# Fitting a helical minibinder to a DUF6017 protein

One glutamate stands out at this site, perched on a target helix where two binder helices meet it. The target is a DUF6017 domain-containing protein from Eubacteriales, and its partner is a 74-residue minibinder. All structures and binding effects described here are computed, not measured.

Target sequence: MNDTESLPFTSFRGSQKRESKRNDAERRSQYRELIMENISYDVLLLDLPYDKEIVEEILELIVDTVCTTKETVRISGDDKPAEVVRSRFLKLDSEHIRFVVSCMKENTTKIKNIRQYLLATLYNASLTMTSYYAALVQHDMAEGRI

Starting binder: NELDELRAQVAFREFDRILKLVRLMIEKGASKESIERRLRRMERVLEKLRKKVGEDDERYKSVLKEFEEIKKKV

Modelled complex:
């Protein structure tokens, strides 16, 4: 029974953990500012005034994902390396976000796990944008809005 | 200024993405109003790029020229 070994380092570990938490909070804030600028968050809120809650949720999801301390991120039942997901999410721009919002609005009544849907859609956004743009132009010709 | 360069790379890709959309819209005969909304998005991206890399950056000069050329087609 050696139950005293952890006690001598409690203060030291507490100080390192507190300093590490402060550094993590600063890092998260830096990533949040970077992502907000990359996606033009404030412009999205102005352009999509009826979708502010969705846009806010997407931002927080991107920030949470980029800042993960786990080695993997689960997307569509597959564990992706966190570094791959982080790299891809740091390249997201406002056009990707507009795409994701459009997808969400079209399928809201069928979505069982909104966060998992958004993760998958964000992760694949650049791969699917060509088809999205073709559909968007088709819709504009029919209804005059896009 | 490594951070500004990272932001610039994202913005250059965003500009190119919107430019591809505008070219498709012109090809398919989309409304002028819809095209102009996209041009305003491109203009905002150009201003972001100007602030991040400066007017003398060769990439910036190139996308500015593309923007002026596509505007003439609208």
């Amino acid at each position: 029974m050696n139950d005293t070994e952890s006690l001598p380092f409690t203060s030291f570990r507490g100080s390192q953990k507190r300093e590490s938490k402060r550094n993590d909070a600063e890092r998260r804030s830096q990533y949040r500012e970077l992502i907000m600028e990359n996606i033009s968050y404030d412009v999205l809120l102005l352009d999509l005034p009826y979708d502010k809650e969705i846009v806010e949720e997407i931002l927080e999801l991107i920030v949470d994902t980029v800042c993960t301390t786990k080695e993997t991120v689960r997307i569509s039942g597959d564990d992706k390396p966190a570094e791959v997901v982080r790299s891809r999410f740091l390249k997201l721009d406002s056009e990707h976000i507009r795409f994701v919002v459009s997808c969400m609005k079209e399928n809201t009544t069928k979505i069982k796990n909104i966060r998992q849907y958004l993760l998958a859609t964000l992760y694949n956004a650049s791969l699917t944008m060509t088809s999205y743009y073709a559909a968007l132009v088709q819709h504009d010709m029919a209804e005059g809005r896009i | 200024n490594e951070l500004d360069e990272l932001r610039a790379q994202v913005a250059f890709r965003e500009f190119d993405r919107i430019l591809k959309l505008v070219r498709l819209m012109i090809e398919k005969g989309a409304s002028k109003e819809s095209i102009e909304r996209r041009l305003r998005r491109m203009e905002r991206v150009l201003e972001k790029l100007r602030k991040k890399v400066g007017e003398d950056d060769e990439r910036y000069k190139s996308v500015l020229k593309e923007f002026e050329e596509i505007k003439k087609k609208v």

Each step applies edits to the working design, the best binder so far. Edits always refer to the binder, and target residues are marked as such.

## The acidic centre and its flanks

Q: Step 1 makes Glu14→Gln/Arg37→Leu. What happens?

A: The pair is predicted to impair binding greatly. Binder Glu14 hydrogen-bonds to target Ser94, close to the target acids Asp93 and Glu95. Glutamine might seem to ease that repulsion, and binder Arg37 only grazes the target, yet the variant cannot be placed reliably. The old contacts do not explain why.

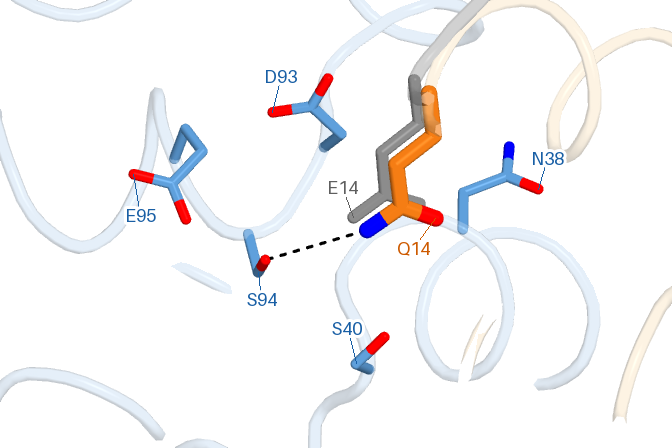
Glu14→Gln near target Asp93, Ser94 and Glu95, with the old side chain gray, the new one orange and target residues blue. Only one of the repeated predictions is pictured each time, with dashes for its possible hydrogen bonds; a bond that most other predictions lack is treated as absent in the text.

Q: How does Leu6→Ile/Leu21→Phe fare in step 2?

A: It is predicted to impair binding. Ile6 rests against target Leu34, and Phe21 keeps leucine's contact with target Tyr133. However, binder Leu24 leaves that tyrosine, and binder Ser31 and Ser34 lose their hydrogen bonds to target Asp140. The larger ring may displace its neighbours.

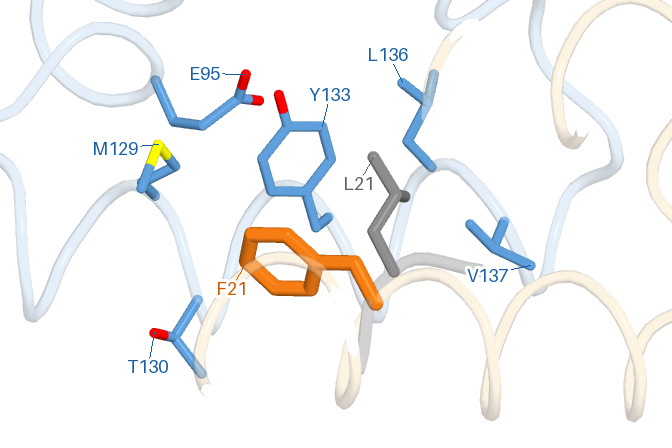
Leu21→Phe beside target Tyr133 and Val137.

Q: What follows from Arg7→Lys/Arg17→Asp in step 3?

A: These edits are predicted to impair binding severely, leaving no dependable pose. The binder arginines form salt bridges with target Glu37 and Asp93, respectively. Lysine preserves the charge, whereas aspartate brings another acid to an acidic patch, making it the likelier cause.

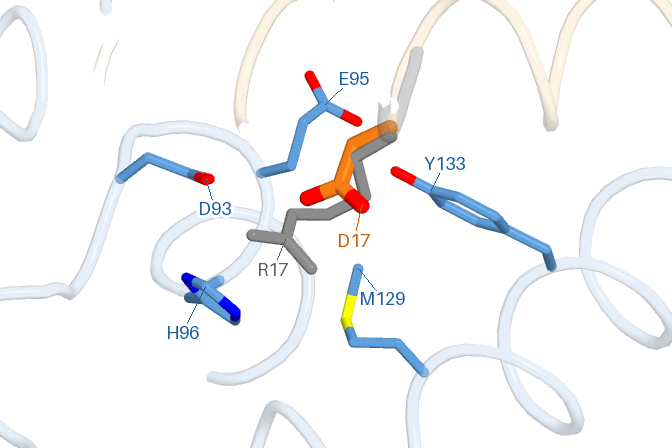
Arg17→Asp, overlaid on the earlier pose, near target Asp93, Glu95 and Tyr133.

Q: Step 4 combines Arg7→Met/Val10→Met/Leu21→Lys/Lys28→Ile. With what result?

A: The set is predicted to impair binding greatly, and no clear complex emerges. Met7 cannot keep the salt bridge to target Glu37, Met10 adds length beside target Asn38, and Lys21 puts a charge where leucine meets target Tyr133. Lysine's contact with target Val137 is also at stake. Any of these could contribute.

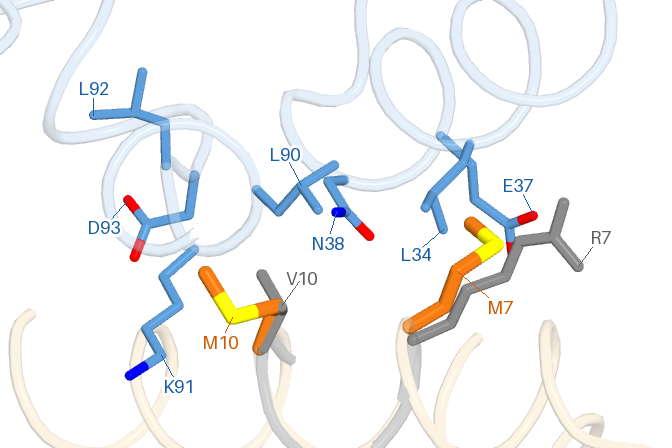
Val10→Met/Arg7→Met, overlaid on the earlier pose, near target Leu34, Glu37 and Asn38.

Q: What does Ile18→Leu/Arg38→Tyr do in step 5?

A: It is predicted to impair binding sharply. Position 18 still lies against target Glu95, and position 38 still skims target Leu136. Elsewhere the binder gains contact with target Met141, but its Glu14, Arg17 and Leu24 lose contacts with target Ser94, Glu95 and Tyr133, respectively. The damage may be indirect.

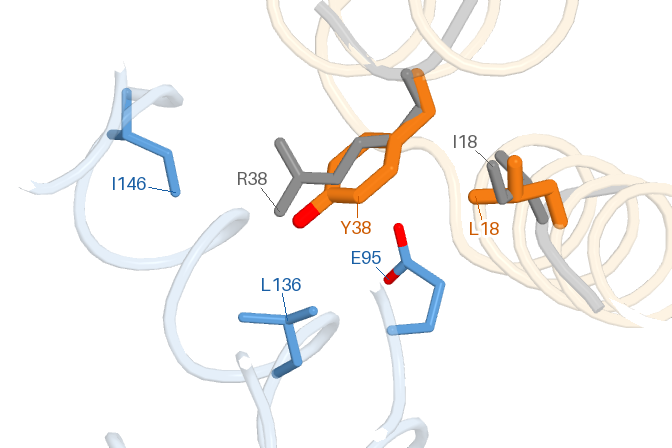
Ile18→Leu/Arg38→Tyr with target Glu95, Leu136 and Ile146.

Q: And Leu21→Phe/Arg38→Tyr, in step 6?

A: This pairing is predicted to impair binding. Phe21 reaches target Val137 as well as Tyr133, while Tyr38 makes only glancing contacts. Binder Arg17 comes off target Glu95, and binder Leu24 off target Tyr133. Extra packing at one position need not help the whole interface.

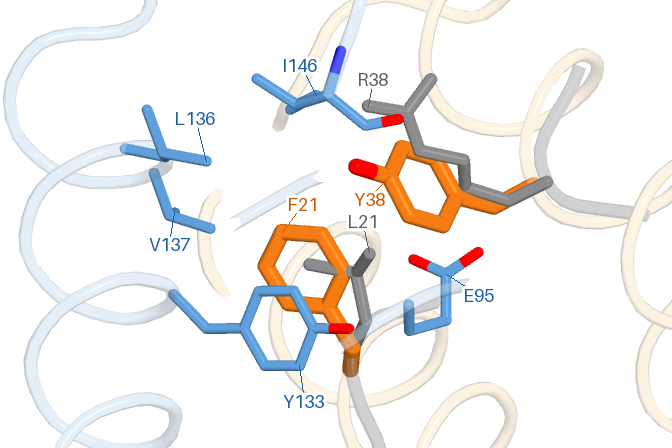
Leu21→Phe/Arg38→Tyr near target Tyr133, Val137 and Ile146.

## The target's Leu34 helix and the adjoining surface

Q: Step 7 introduces Leu3→Met/Glu33→Ser. What is the effect?

A: Predicted binding is essentially unchanged, and the starting binder remains the working design. Met3 settles against target Leu34, which leucine only brushes, and position 33 stays free of lasting contact. Binder Leu24 again leaves target Tyr133, so that loss alone seems a poor explanation for earlier setbacks.

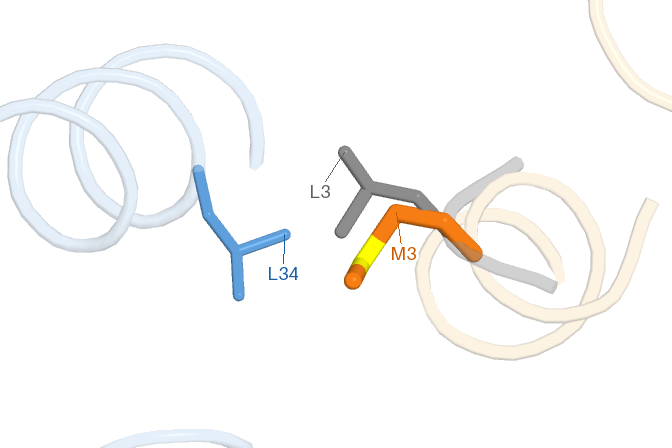
Leu3→Met beside target Leu34.

Q: What comes of Glu14→Trp/Lys52→Phe in step 8?

A: The two are predicted to impair binding greatly, with no trustworthy placement of the binder. Aromatic rings replace the groups that hydrogen-bond to target Ser94 and pair with target Glu37. Such bulk probably suits these polar spots poorly.

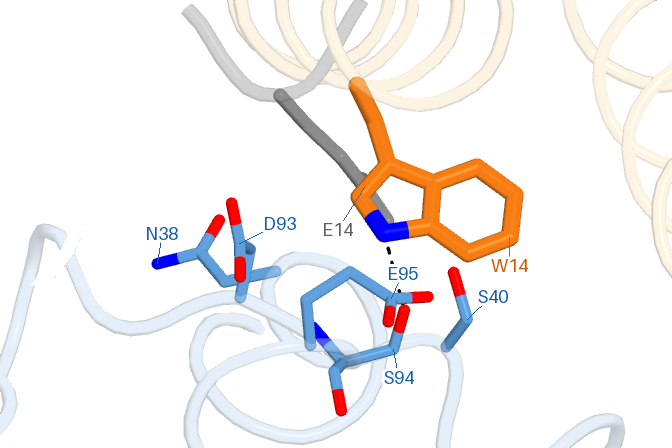
Glu14→Trp near target Asp93, Ser94 and Glu95.

Q: How does Leu3→Phe/Arg44→His fare in step 9?

A: It is predicted to improve binding, and both edits enter the working design. Phe3 spreads across target Gln30, Tyr31 and Leu34, a surface leucine hardly reaches. His44 keeps the contact with target Val43, giving up a salt bridge to target Asp47 but removing a positive charge near target Arg98. Broader packing and reduced repulsion are both plausible reasons, and this step cannot separate them.

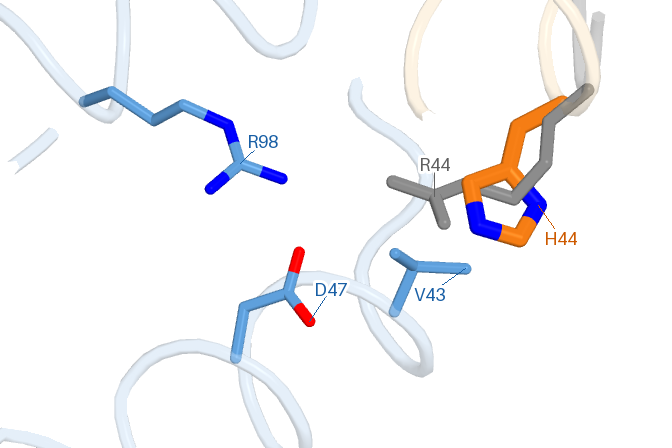
Arg44→His with target Val43, Asp47 and Arg98.

## Where the binder's two contact helices meet the target

Q: Step 10 makes Leu6→Glu/Arg7→His/Val10→Ser/Arg41→Thr. What happens?

A: Together they are predicted to impair binding severely. The binder shifts, and His7, Ser10 and Thr41 hydrogen-bond to target Glu37, Asn38 and Arg98, respectively. Gone are the arginines' salt bridges to target Glu37 and Glu95, along with packing by binder Leu6 and Val10. The new hydrogen bonds appear to be poor compensation.

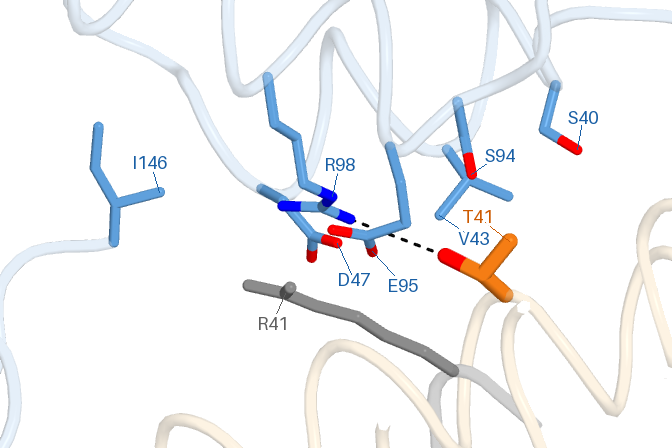
Arg41→Thr near target Glu95, Arg98 and Ile146.

Q: What does step 11, Ser34→Asn/Arg37→Glu/Arg38→Phe/Val63→Ala, produce?

A: The combination is predicted to impair binding. In the working design, binder Arg38 hydrogen-bonds to the backbone of target Ile146, which a phenylalanine side chain cannot do. The binder's new Glu37 approaches the like-charged target Asp47, and the bond to target Ser94 disappears. Binder positions 34 and 63 make no lasting contact before or after.

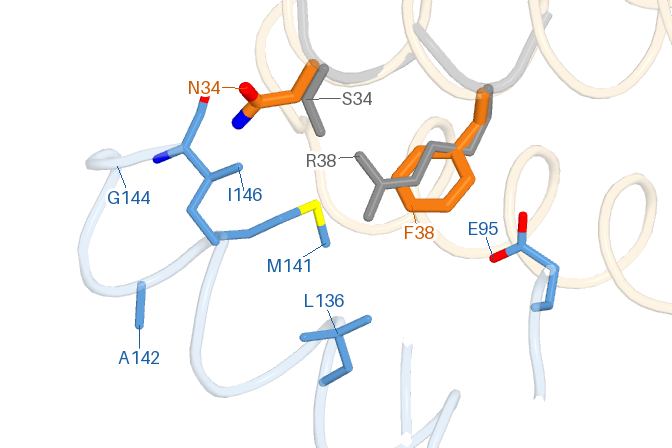
Ser34→Asn/Arg38→Phe near target Glu95, Met141 and Ile146.

Q: Where does Ile18→Tyr/Leu21→Val/Ser31→Ile/Arg38→Ile lead in step 12?

A: It is predicted to impair binding greatly, even though Tyr18 adds hydrogen bonds to target Ser94 and Glu95. Val21 still meets target Tyr133, and Ile31 merely skims target Arg145. Ile38 forfeits the bond to target Ile146, and binder Lys28 leaves target Val137. These losses may outweigh the gains.

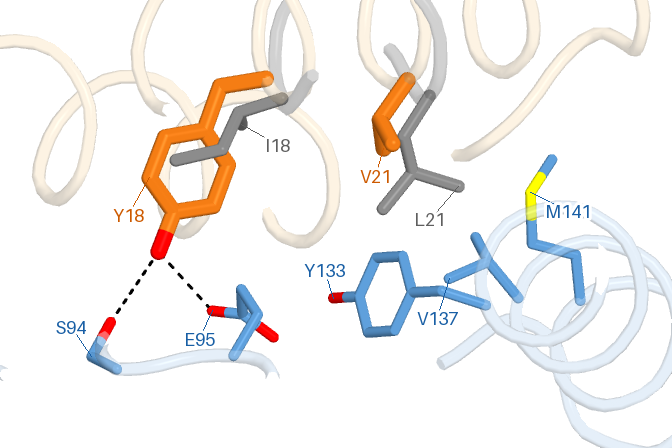
Ile18→Tyr/Leu21→Val with target Ser94, Glu95 and Tyr133.

Q: Step 13 brings Val10→Leu/His44→Leu. With what effect?

A: These edits are predicted to impair binding sharply, and the binder finds no convincing position. Binder Val10 fits against target Asn38 and Lys91, and binder His44 against target Val43. Leucine may be too long at position 10, echoing methionine in step 4, though neither edit is tested alone.

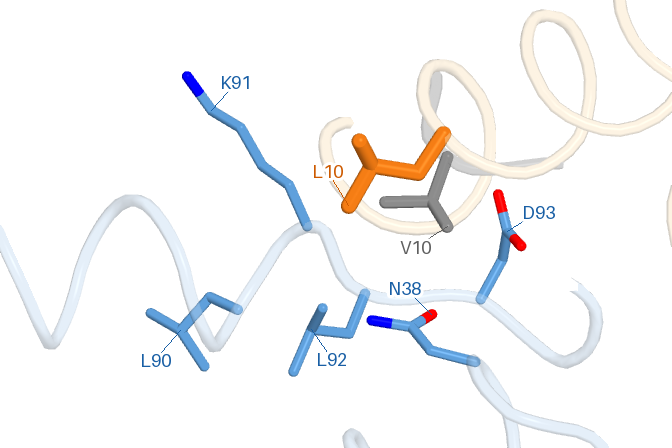
Val10→Leu, overlaid on the earlier pose, near target Asn38 and Lys91.

## Along the binder's first helix

Q: What follows from Phe3→Ile/Leu6→Trp/Glu14→His/Arg37→Gln in step 14?

A: The set is predicted to impair binding. Trp6 engages target Leu90 and Lys91, His14 hydrogen-bonds to target Ser94 and Glu95, and Gln37 has no steady partner. Meanwhile Ile3 abandons the patch that phenylalanine covers, and binder Val10 loses target Lys91. The lost packing is a plausible cause.

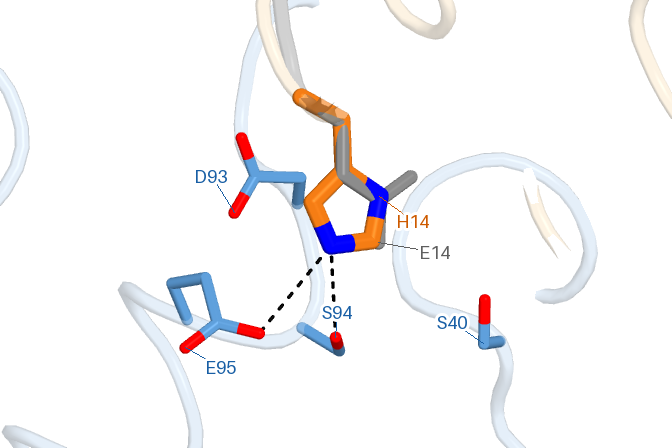
Glu14→His near target Asp93, Ser94 and Glu95, with the old binder overlaid on the new pose.

Q: How does step 15, Leu21→Val/Lys52→Tyr, turn out?

A: It is predicted to impair binding. The shorter Val21 still contacts target Tyr133, while Tyr52 exchanges a salt bridge with target Glu37 for a faint touch. Binder Phe3 also slips off target Tyr31. Either edit could be responsible.

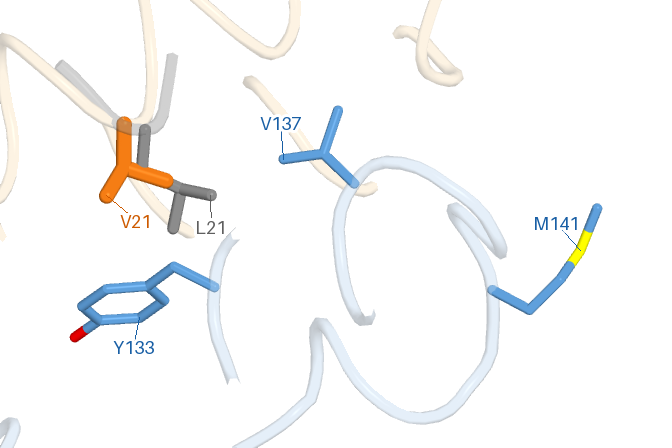
Leu21→Val beside target Tyr133, Val137 and Met141.

Q: Step 16 makes Arg17→Lys/Ile18→Leu/Lys52→Tyr/Asp57→Asn. What happens?

A: This set is predicted to improve binding, and all four edits join the working design. Lys17 keeps the salt bridge to target Asp93, trading arginine's packing against target Glu95 and Tyr133 for a hydrogen bond to target His96. Leu18 stays against target Glu95, Asn57 has no steady partner, and both the Lys52 salt bridge and the bond to target Ser94 go. No single edit can claim the gain, but Leu18 and Tyr52, each part of an earlier setback, are evidently tolerated in this company.

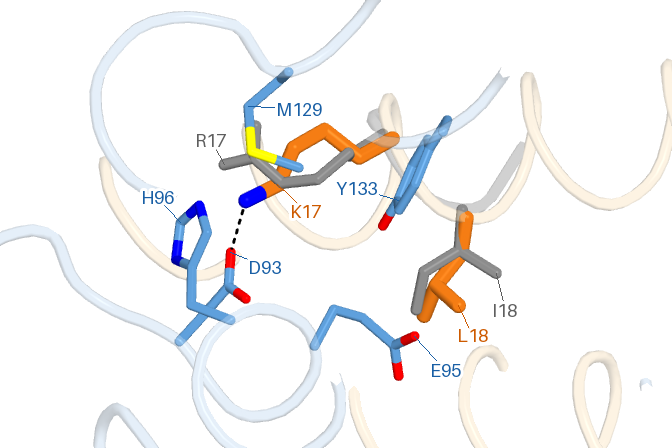
Arg17→Lys/Ile18→Leu with target Asp93, Glu95 and His96.

Q: Step 17 applies Leu6→Ile/Leu21→Phe to this working design. What is the result?

A: Predicted binding holds about level, and the edits are not kept. Ile6 closes onto target Leu34, and Phe21 stays on target Tyr133. The same pair is unfavourable in step 2, perhaps because it there costs hydrogen bonds to target Asp140 that the working design now lacks anyway.

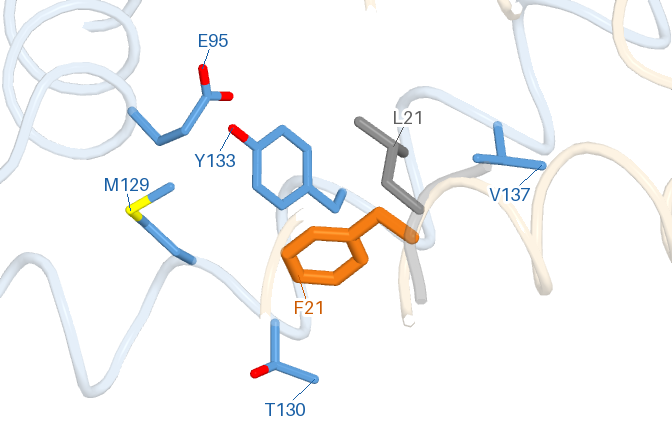
Leu21→Phe near target Met129, Tyr133 and Val137.

Q: What does Glu2→Lys/Glu14→Asp/Leu21→Phe/Arg38→Lys do in step 18?

A: It is predicted to impair binding severely, and no reliable complex results. Lys2 reverses a charge that pairs with target Arg27, Asp14 shortens the side chain lying against target Asp93, and Lys38 may miss the backbone of target Ile146. Given step 17, Phe21 seems the weakest suspect.

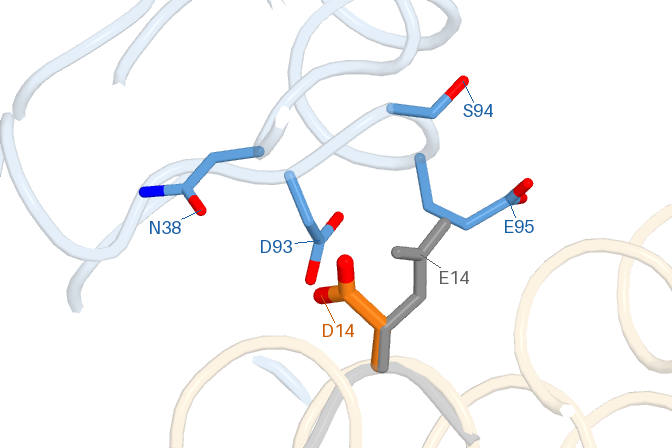
Glu14→Asp, overlaid on the earlier pose, near target Asp93, Ser94 and Glu95.

Q: What comes of Leu6→Tyr/Leu18→Val/Leu24→Trp/Ala30→Tyr in step 19?

A: The edits are predicted to impair binding greatly. Tyr6 lies against target Leu34 and Leu90, Val18 retains target Glu95, Trp24 extends to target Gln138, and Tyr30 hydrogen-bonds to the backbone of target Val137. But the binder moves: its Phe3 leaves target Gln30 and Tyr31, and its Arg38 releases target Ile146. The added bulk may lever it out of position.

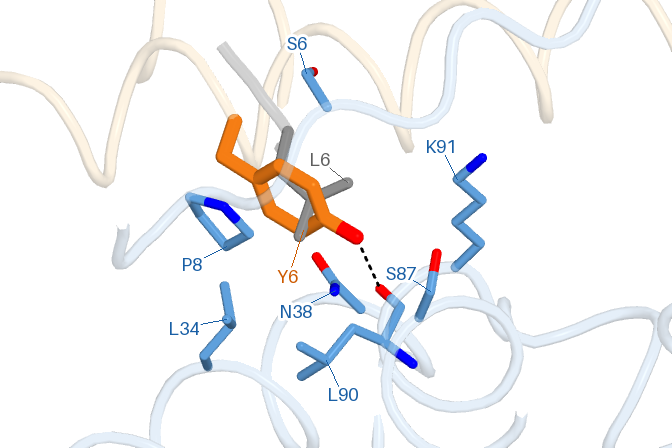
Leu6→Tyr near target Leu34, Leu90 and Lys91.

## The whole interface

The best design overall comes from step 16. It carries Leu3→Phe/Arg17→Lys/Ile18→Leu/Arg44→His/Lys52→Tyr/Asp57→Asn, which together are predicted to improve binding greatly over the start, with a confidently modelled interface.

Final binder: NEFDELRAQVAFREFDKLLKLVRLMIEKGASKESIERRLRRMEHVLEKLRKYVGEDNERYKSVLKEFEEIKKKV

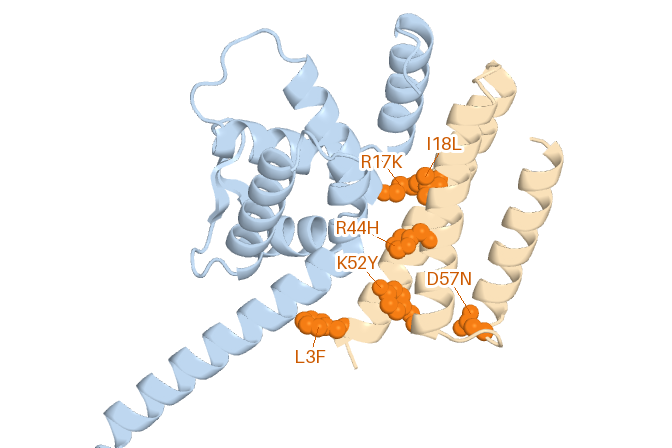
The final complex, with the target pale blue, the binder pale orange and side chains that differ from the start as orange spheres.

The predictions favour nonpolar packing toward both ends of the binder's first helix: an aromatic ring at position 3 against target Gln30, Tyr31 and Leu34, and leucines at 21 and 24 against target Tyr133 and Val137. Between them, a compact Val10 fits target Asn38 and Lys91, and Leu18 rests on target Glu95.

They also favour complementary charges. Binder Arg7, Lys17 and Arg41 pair with target Glu37, Asp93 and Glu95, respectively, and binder Glu2 with target Arg27. On the binder's second helix, Arg38 holds the backbone of target Ile146, while His44 and Lys48 hydrogen-bond to target Ser40. Binder Glu14 is the puzzle: it sits among acids, yet every variant replacing it fares worse, always alongside other edits.

Since edits come in groups, these preferences are inferences. The predictions argue against reversing paired charges, lengthening position 10, replacing Arg38 and adding several bulky rings at once. New contacts seem worthwhile mainly when the binder keeps its seat along the whole site.